# Redesigning a minibinder against a bacterial isoprenoid enzyme

The starting design is a 76-residue minibinder that sets a helix, the loop after it and part of a sheet against loops of its target, bacterial 2-C-methyl-D-erythritol 2,4-cyclodiphosphate synthase.

Target sequence: MRLRIGQGFDVHALVPGRELILGGVHIASPRGLLGHSDADVLLHAITDAILGAASLGDIGAMYPDTDAAYANADSRVLLHEAALRAREVGWRIENIDATVIAEHPRIAPHVAAMCQTIAASCEISASAVSVKGKTSEKLGFTGRGEGIAALAVVLLIADD

Starting binder: DDDDDDDDEAIIRAAARRALRQVADDYPDDDPDVTDFEIVSIESTEDDDFTDYKVVVRFDNDGKPDSMIFRHRVRR

The predicted pose of the binder on its target:
């Protein structure tokens, strides 16, 4: 049995005038995440984890900020494409384990919807997706509410 | 009928109140005025069975002007 592990890490600043989208879930918030795309930091971390595990590079190489085709892009589409690319080179996703680091908003109420959206984008069972929320105990940029960070780990198994 | 725009605005105002309450729950340092706010814009898109609204609301937050963008989905 051949296995691959990948990890992703992403950070986006919290600013006024942007929607807050995390794991494909729109959360009511006076501040949202800044970026070229929809700035979904959780989906970006998962996308990086998949690409890394499959040795396909990272989200920045595949979806450059300088390409106008990805302005305001839906990160669910980017995630779906990464999952398809991994399958094309012979890997299927076994499971995804991710953490959102945010002082606010609370993540727990949104976890089920995030898992459903991630699973649908990856075409896997929602039971293979775990999302957790953590604070940084009011420490650092996440604790000051300056941004949200996400980490993700993905296990791939050979498609055979 | 008669008051479709008024019905949509009432639905959107109820959704805005819920969204502002969610902000108060999720952000303990925020104190949004959930009773006196302004709907700045409403955009809608439709798919198979739903209308999705994108709403900009302006509100007082602990004595300071603030705004947010939220979404509300309605089954057709």
């Amino acid at each position: 049995m051949r296995l691959r592990i990948g990890q992703g890490f992403d950070v986006h600043a919290l600013v006024p005038g942007r929607e807050l989208i995390l794991g494909g879930v729109h959360i009511a918030s006076p501040r949202g995440l800044l970026g070229h795309s929809d700035a979904d930091v959780l989906l970006h971390a998962i996308t990086d984890a998949i690409l890394g595990a499959a040795s396909l590079g990272d989200i920045g190489a595949m979806y450059p900020d300088t390409d106008a085709a990805y302005a305001n892009a839906d990160s669910r589409v980017l995630l779906h494409e990464a999952a398809l690319r991994a399958r094309e080179v012979g890997w299927r996703i076994e499971n995804i384990d991710a953490t959102v680091i945010a002082e606010h908003p609370r993540i727990a109420p949104h976890v089920a919807a995030m898992c459903q959206t991630i699973a649908a984008s990856c075409e896997i069972s929602a039971s293979a997706v775990s999302v957790k929320g953590k604070t940084s105990e009011k420490l650092g940029f996440t604790g000051r509410g300056e941004g949200i960070a996400a980490l993700a780990v993905v296990l791939l198994i050979a498609d055979d | 009928d008669d008051d479709d725009d008024d019905d949509d605005e009432a639905i959107i105002r109820a959704a805005a109140r819920r969204a502002l309450r969610q902000v108060a729950d999720d952000y303990p340092d925020d104190d949004p005025d959930v009773t006196d706010f302004e709907i700045v814009s409403i955009e809608s898109t439709e798919d198979d069975d739903f209308t999705d609204y994108k709403v900009v609301v302006r509100f007082d937050n602990d004595g300071k002007p603030d705004s947010m963008i939220f979404r509300h989905r309605v089954r057709r």

The binder's V23, D26, Y27 and P28 lie against target A28 to P30, H104 and P105. From the sheet, binder K54 and R71 form salt bridges with target E19.

All structures and binding effects here are computed, and only experiments could confirm them. Each variant is built on the running best and compared with it, and its mutations are dropped unless it takes over. Residues belong to the binder unless marked as the target's.

## Y27M/I69D/F70L

Q: Y27 hydrogen-bonds to target S29 and rests on P30, H104 and P105 there. On the third strand, I69 lies along target G17 to E19, and F70 grazes target A28. What does replacing them do?

A: It is expected to hurt. M27 keeps only target P30 and H104, and D69 brings negative charge near target E19. Lost ring packing and repulsion may both contribute.

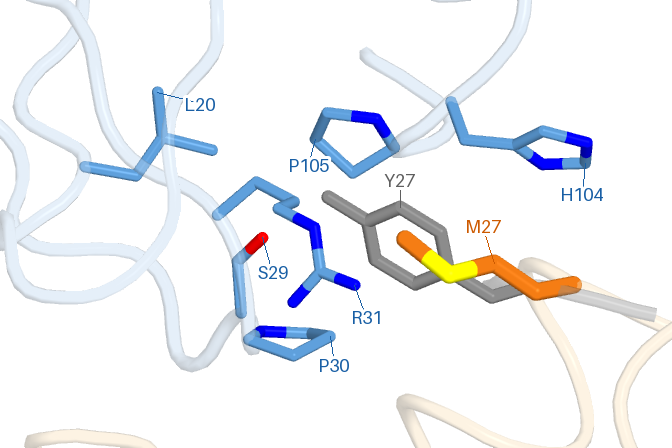
Y27M near target S29, P30, H104 and P105, with the old side chain gray, the new one orange and target residues blue. These views use one predicted model apiece and draw its polar contacts as dashes; the text follows the consensus of the predictions, so the two can differ.

## D26T/K54Q/F70Q

Q: Helix residue D26 meets target P105 and makes a backbone hydrogen bond with target H104, K54 pairs with target E19, and F70 brushes target A28. Will neutral polar residues serve?

A: The variant is expected to be a much weaker binder. It has no reliable pose, so the cause is hard to assign.

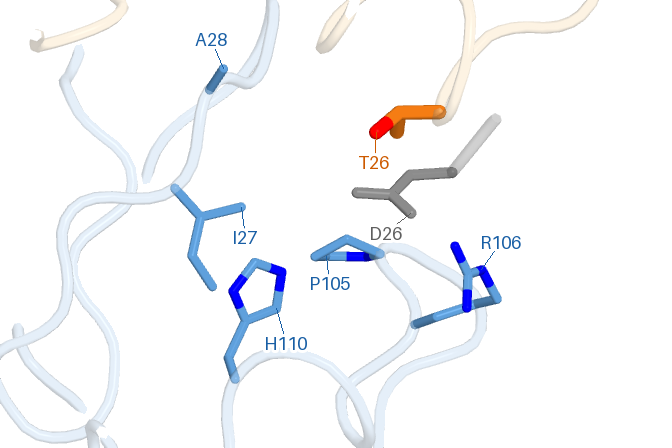
D26T near target P105, R106 and H110, with the variant laid onto the earlier pose.

## D26L

Q: What if only D26, beside target H104 and P105, changes to leucine?

A: This alone is expected to hurt badly, and the model cannot place the binder convincingly. Nearby target R106 and H110 probably favor a small acidic side chain over a greasy one.

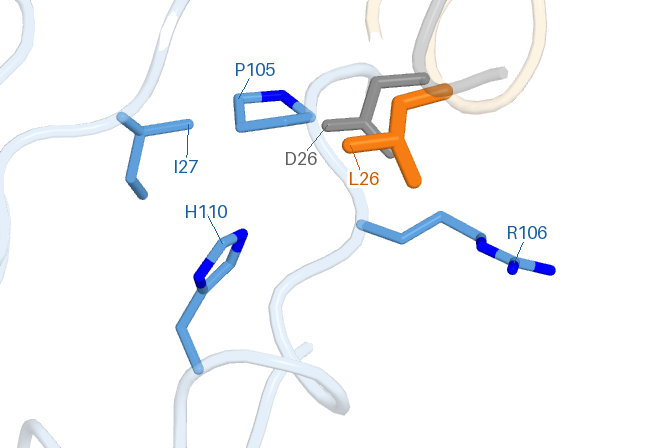
D26L near target P105, R106 and H110.

## Y27W/D30H/V57A

Q: Y27 spans target S29, P30, H104 and P105, loop residue D30 skims target P30, and V57 on the second strand has no lasting contact. How does this trio fare?

A: It is expected to be a stronger binder and becomes the running best. W27 trades target S29 for target R31, H30 settles on target P30, and I69 gains a backbone hydrogen bond with target S29, though M68 loses its packing. The broader ring plausibly covers these loops better, but its effect is not isolated.

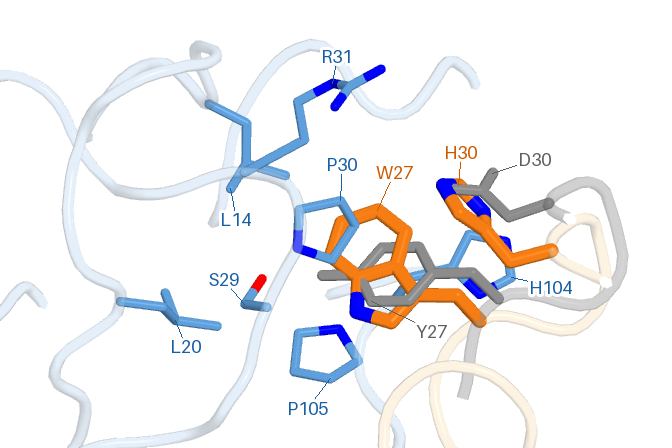
Y27W and D30H near target P30, R31, H104 and P105.

## D26V/W27N/I69Q

Q: D26 now hydrogen-bonds to target R106 and H110, W27 covers target P30 and H104, and I69 lines target G17 to E19. Can these positions swap polar and nonpolar character?

A: A far weaker binder is expected, with no dependable pose. Losing D26 could suffice, and the other mutations remove hydrophobic surface.

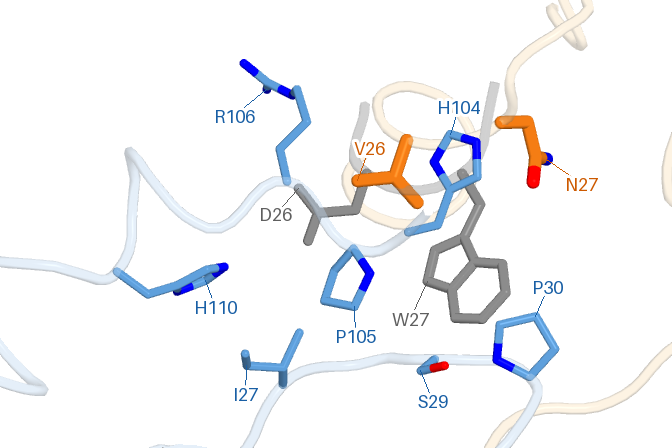
D26V and W27N near target P30, H104, R106 and H110.

## V23L/D26G/H30W

Q: V23 on the helix and H30 both touch target P30, while D26 reaches target H110. What follows from resizing them?

A: The changes are expected to hurt greatly. L23 shifts to target A28 and S29, W30 stays on target P30, and I69 loses its backbone bond. G26 keeps only a backbone bond, to target H104, so the missing aspartate is a likely factor.

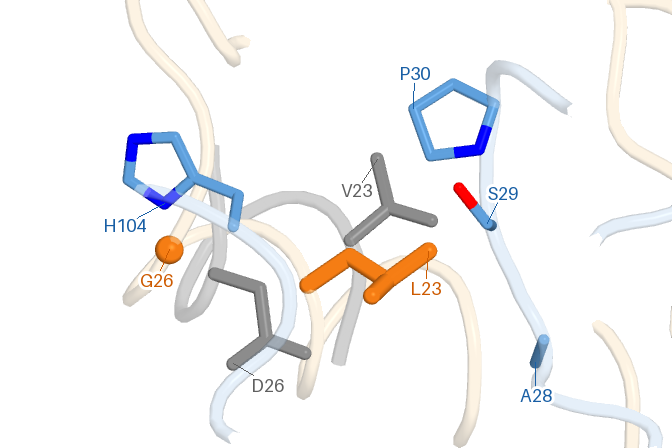
D26G and V23L near target A28, S29, P30 and H104, with the old binder laid onto the new pose.

## S67T

Q: S67, on the third strand, lightly brushes target S29 to R31. Does an added methyl group matter?

A: Predicted binding is about the same. T67 remains just as marginal to the interface.

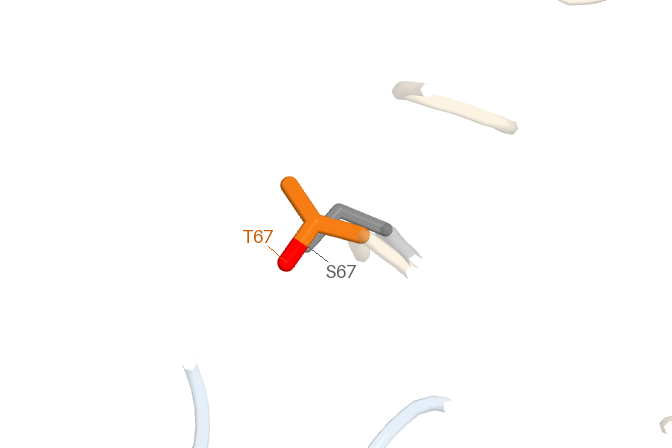
S67T, with no target residue close enough to draw.

## S41D

Q: S41 sits on the first strand without a stable target contact. What does a negative charge do here?

A: Little change in binding is expected. D41 finds no partner on the target either.

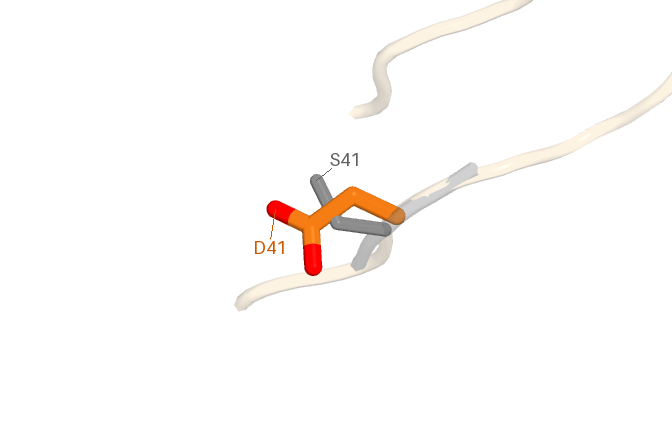
S41D, with no target residue in range.

## D6G/D36E/M68F

Q: D6 in the helix and D36 in a loop stay off the target, while strand residue M68 grazes target S29 and P30. What happens when all three change?

A: They are expected to help, giving a new running best. F68 still only grazes, but D26 gains a salt bridge with target R106 and W27 reaches target L14, while H30 loses its packing on target P30. Any benefit seems indirect.

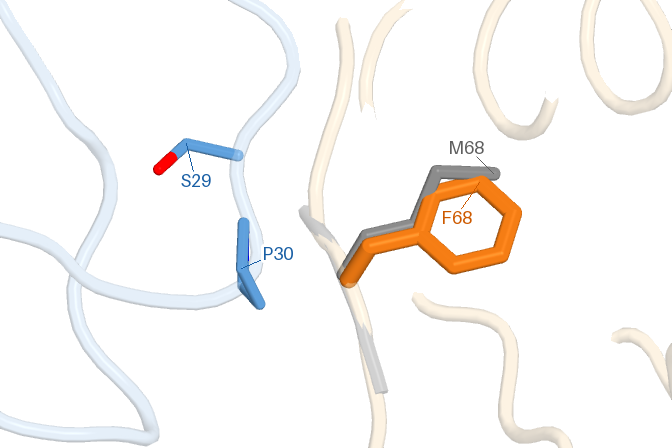
M68F near target S29 and P30.

## A19E/V23Y/K54Y

Q: Helix residue A19 just reaches target A28, V23 sits on target S29 and P30, and K54 pairs with target E19. How do these larger side chains fare?

A: The variant is expected to be a far weaker binder, and its placement is uncertain. Crowding along the helix and loss of the lysine's charge are both plausible causes.

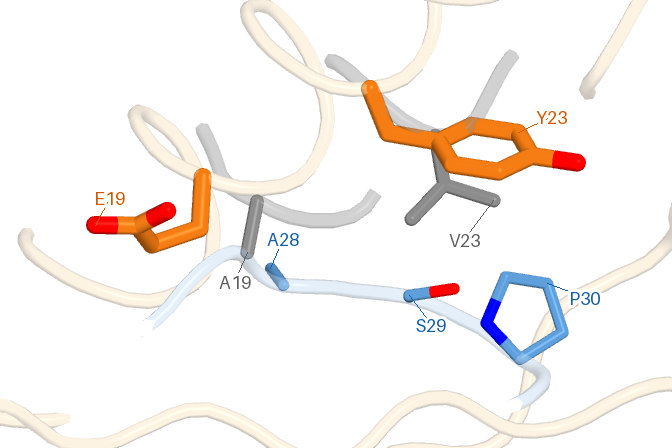
V23Y and A19E near target A28, S29 and P30.

## W27N/P28F/R71N

Q: W27 touches target L14, P30, R31 and H104, and P28 leans on target H104. R71 bonds to target E19 and H26. What do these replacements bring?

A: A weaker binder is expected. N27 covers less surface and F28 makes little contact. N71 holds target H26, but the salt bridges to target E19 vanish, including that of K54. New helix contacts apparently cannot compensate.

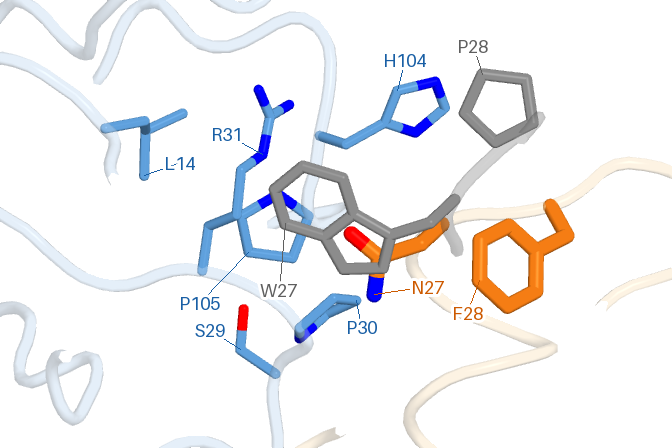
W27N and P28F near target L14, P30, R31 and H104.

## P28R/K54V/R71E

Q: P28 rests on target H104, while K54 and R71 flank target E19. What if the charges are rearranged?

A: This is expected to hurt. R28 lands beside the likewise positive target R106, D26 loses its salt bridge there, and neither V54 nor E71 pairs with target E19. Poorer charge matching is the likely reason.

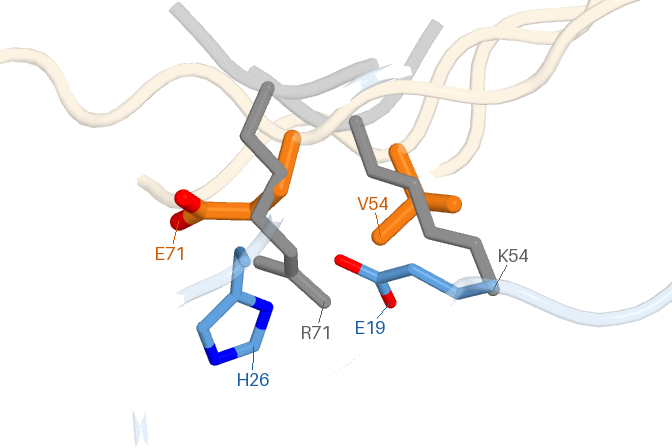
R71E and K54V near target E19 and H26.

## D26N/D66E/R71K

Q: D26, D66 and R71 form salt bridges with target R106, R31 and E19, respectively. Can close chemical relatives stand in?

A: The variant is expected to be a much weaker binder. None of those bridges survives, although N26 keeps the backbone bond to target H104. E66 and K71 retain their charges, which suggests that reach and shape matter too.

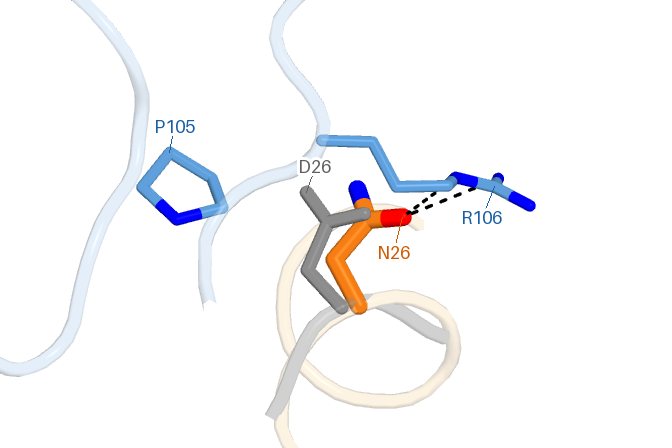
D26N near target P105 and R106.

## N61M

Q: N61, on the second strand, has no persistent target contact. What does methionine do there?

A: It is expected to help, and joins the running best. M61 only skims target P30, but Q22 now meets target H110 and V23 meets target A28. D26 exchanges its salt bridge with target R106 for a backbone bond, and W27 leaves target L14. A subtle reseating of the helix may explain the gain.

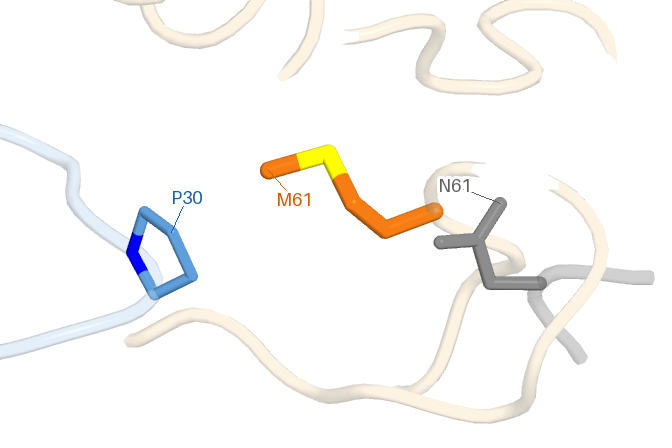
N61M near target P30.

## A10V

Q: A10 lies in the helix, clear of the target. Does valine make a difference?

A: Binding is expected to be essentially unchanged, and V10 also stays clear.

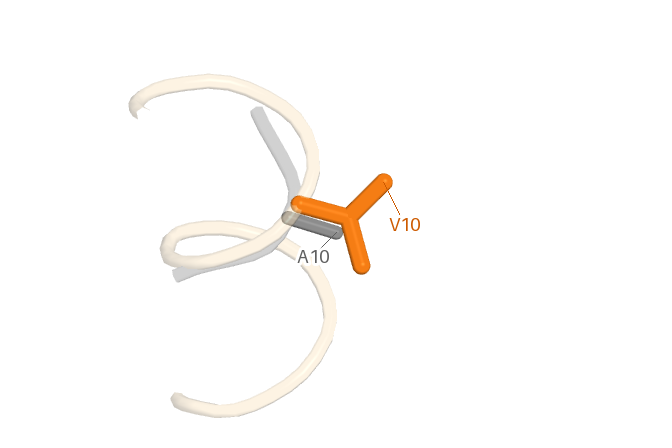
A10V, with no target residue near enough to show.

## V34T/S67T/R73P

Q: Loop residue V34 and strand residue R73 have no lasting contacts, and S67 grazes target P30. What comes of changing them?

A: A far weaker binder is expected. The new residues add no contacts, while D26 shifts from target P105, R106 and H110 to target H104. Proline lacks a backbone NH and may distort the strand.

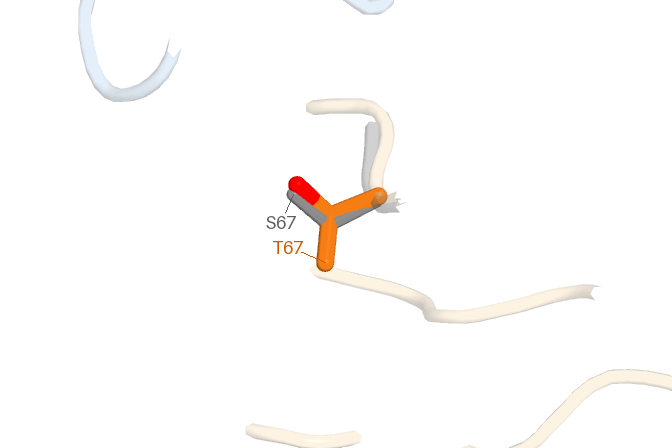
S67T, drawn without target residues because none is close.

## D26L/D29W/H30Q

Q: D26 bonds to target R106 and H110. Loop residue D29 pairs with target K138 near the acidic target E103, and H30 brushes target H104. How does this set do?

A: It is expected to hurt severely, leaving no trustworthy pose. D26L did so alone earlier, so little can be inferred about the others.

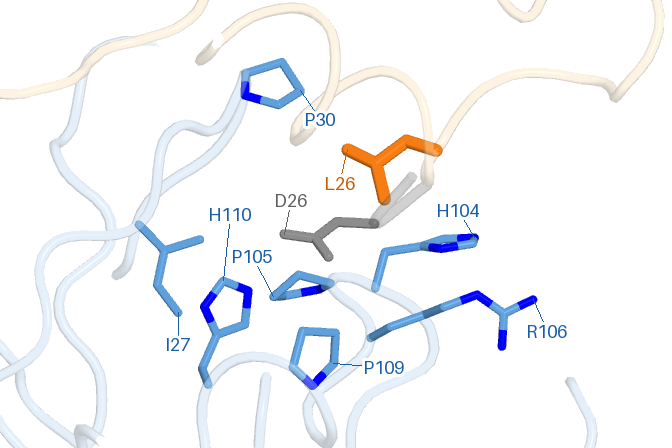
D26L near target P105, R106 and H110, with the variant laid onto the earlier pose.

## I42T/S67T/R73P

Q: I42, on the first strand, and R73 stay off the target, while S67 skims target P30. What does this combination yield?

A: It is expected to be a weaker binder. The contacts change little and do not explain why. S67T alone was neutral earlier, so R73P, present in both weakened variants with S67T, is a suspect, though never tested alone.

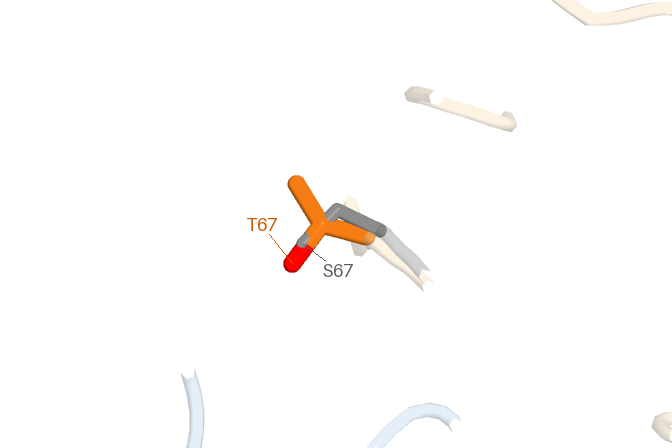
S67T, with no target residue within drawing distance.

## F50Y

Q: F50 on the second strand has no regular target contact. Does a hydroxyl change anything?

A: No real change in binding is expected, and Y50 likewise stays out of the interface.

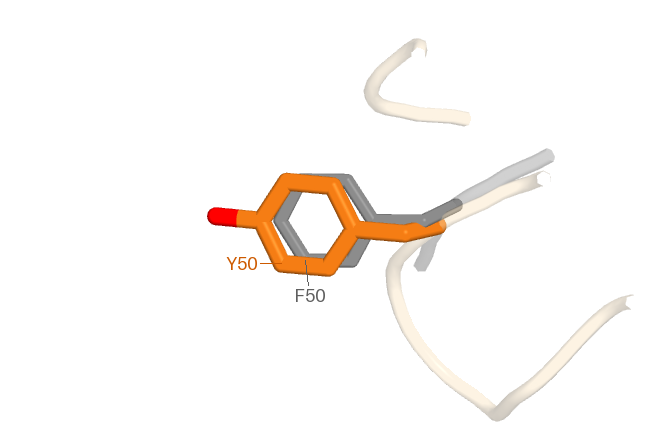
F50Y, with no target residue nearby to draw.

## The resulting design

The best design overall carries D6G/Y27W/D30H/D36E/V57A/N61M/M68F. It is expected to be a much stronger binder than the start, and its interface is modelled with confidence.

Final binder: DDDDDGDDEAIIRAAARRALRQVADDWPDHDPDVTEFEIVSIESTEDDDFTDYKVVARFDMDGKPDSFIFRHRVRR

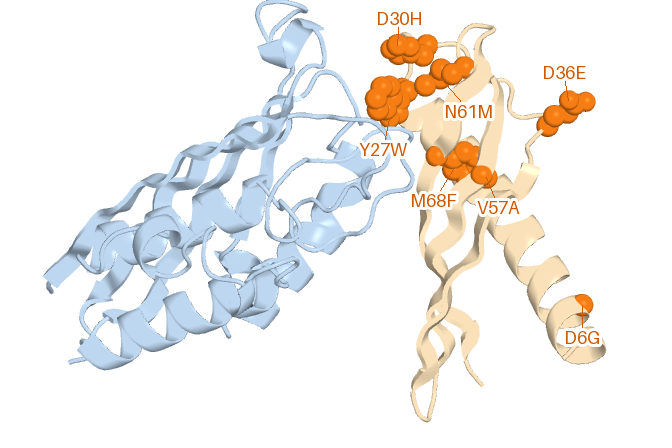
The final complex, with the target pale blue, the binder pale orange and side chains that differ from the start as orange spheres.

## What this target wants

The predictions favor aspartate at binder position 26, against target P105, R106 and H110. Every variant replacing it is expected to be far weaker. Beside it, they favor a broad aromatic at 27, covering target P30, R31 and H104.

Around target A28 and P30, the preferred surface is hydrophobic, with compact V23 alongside F59 and F70. Methionine at 61 is expected to help from the edge, and I69 lines target G17 and R18 while its backbone bonds to target S29.

Matched charges complete the modelled interface: K54 and R71 with target E19, D66 with target R31, and D29 with target K138. Though mostly from combined mutations, the predictions argue against acids facing target E19, positive charge beside target R106, bulk at 23 and proline at 73.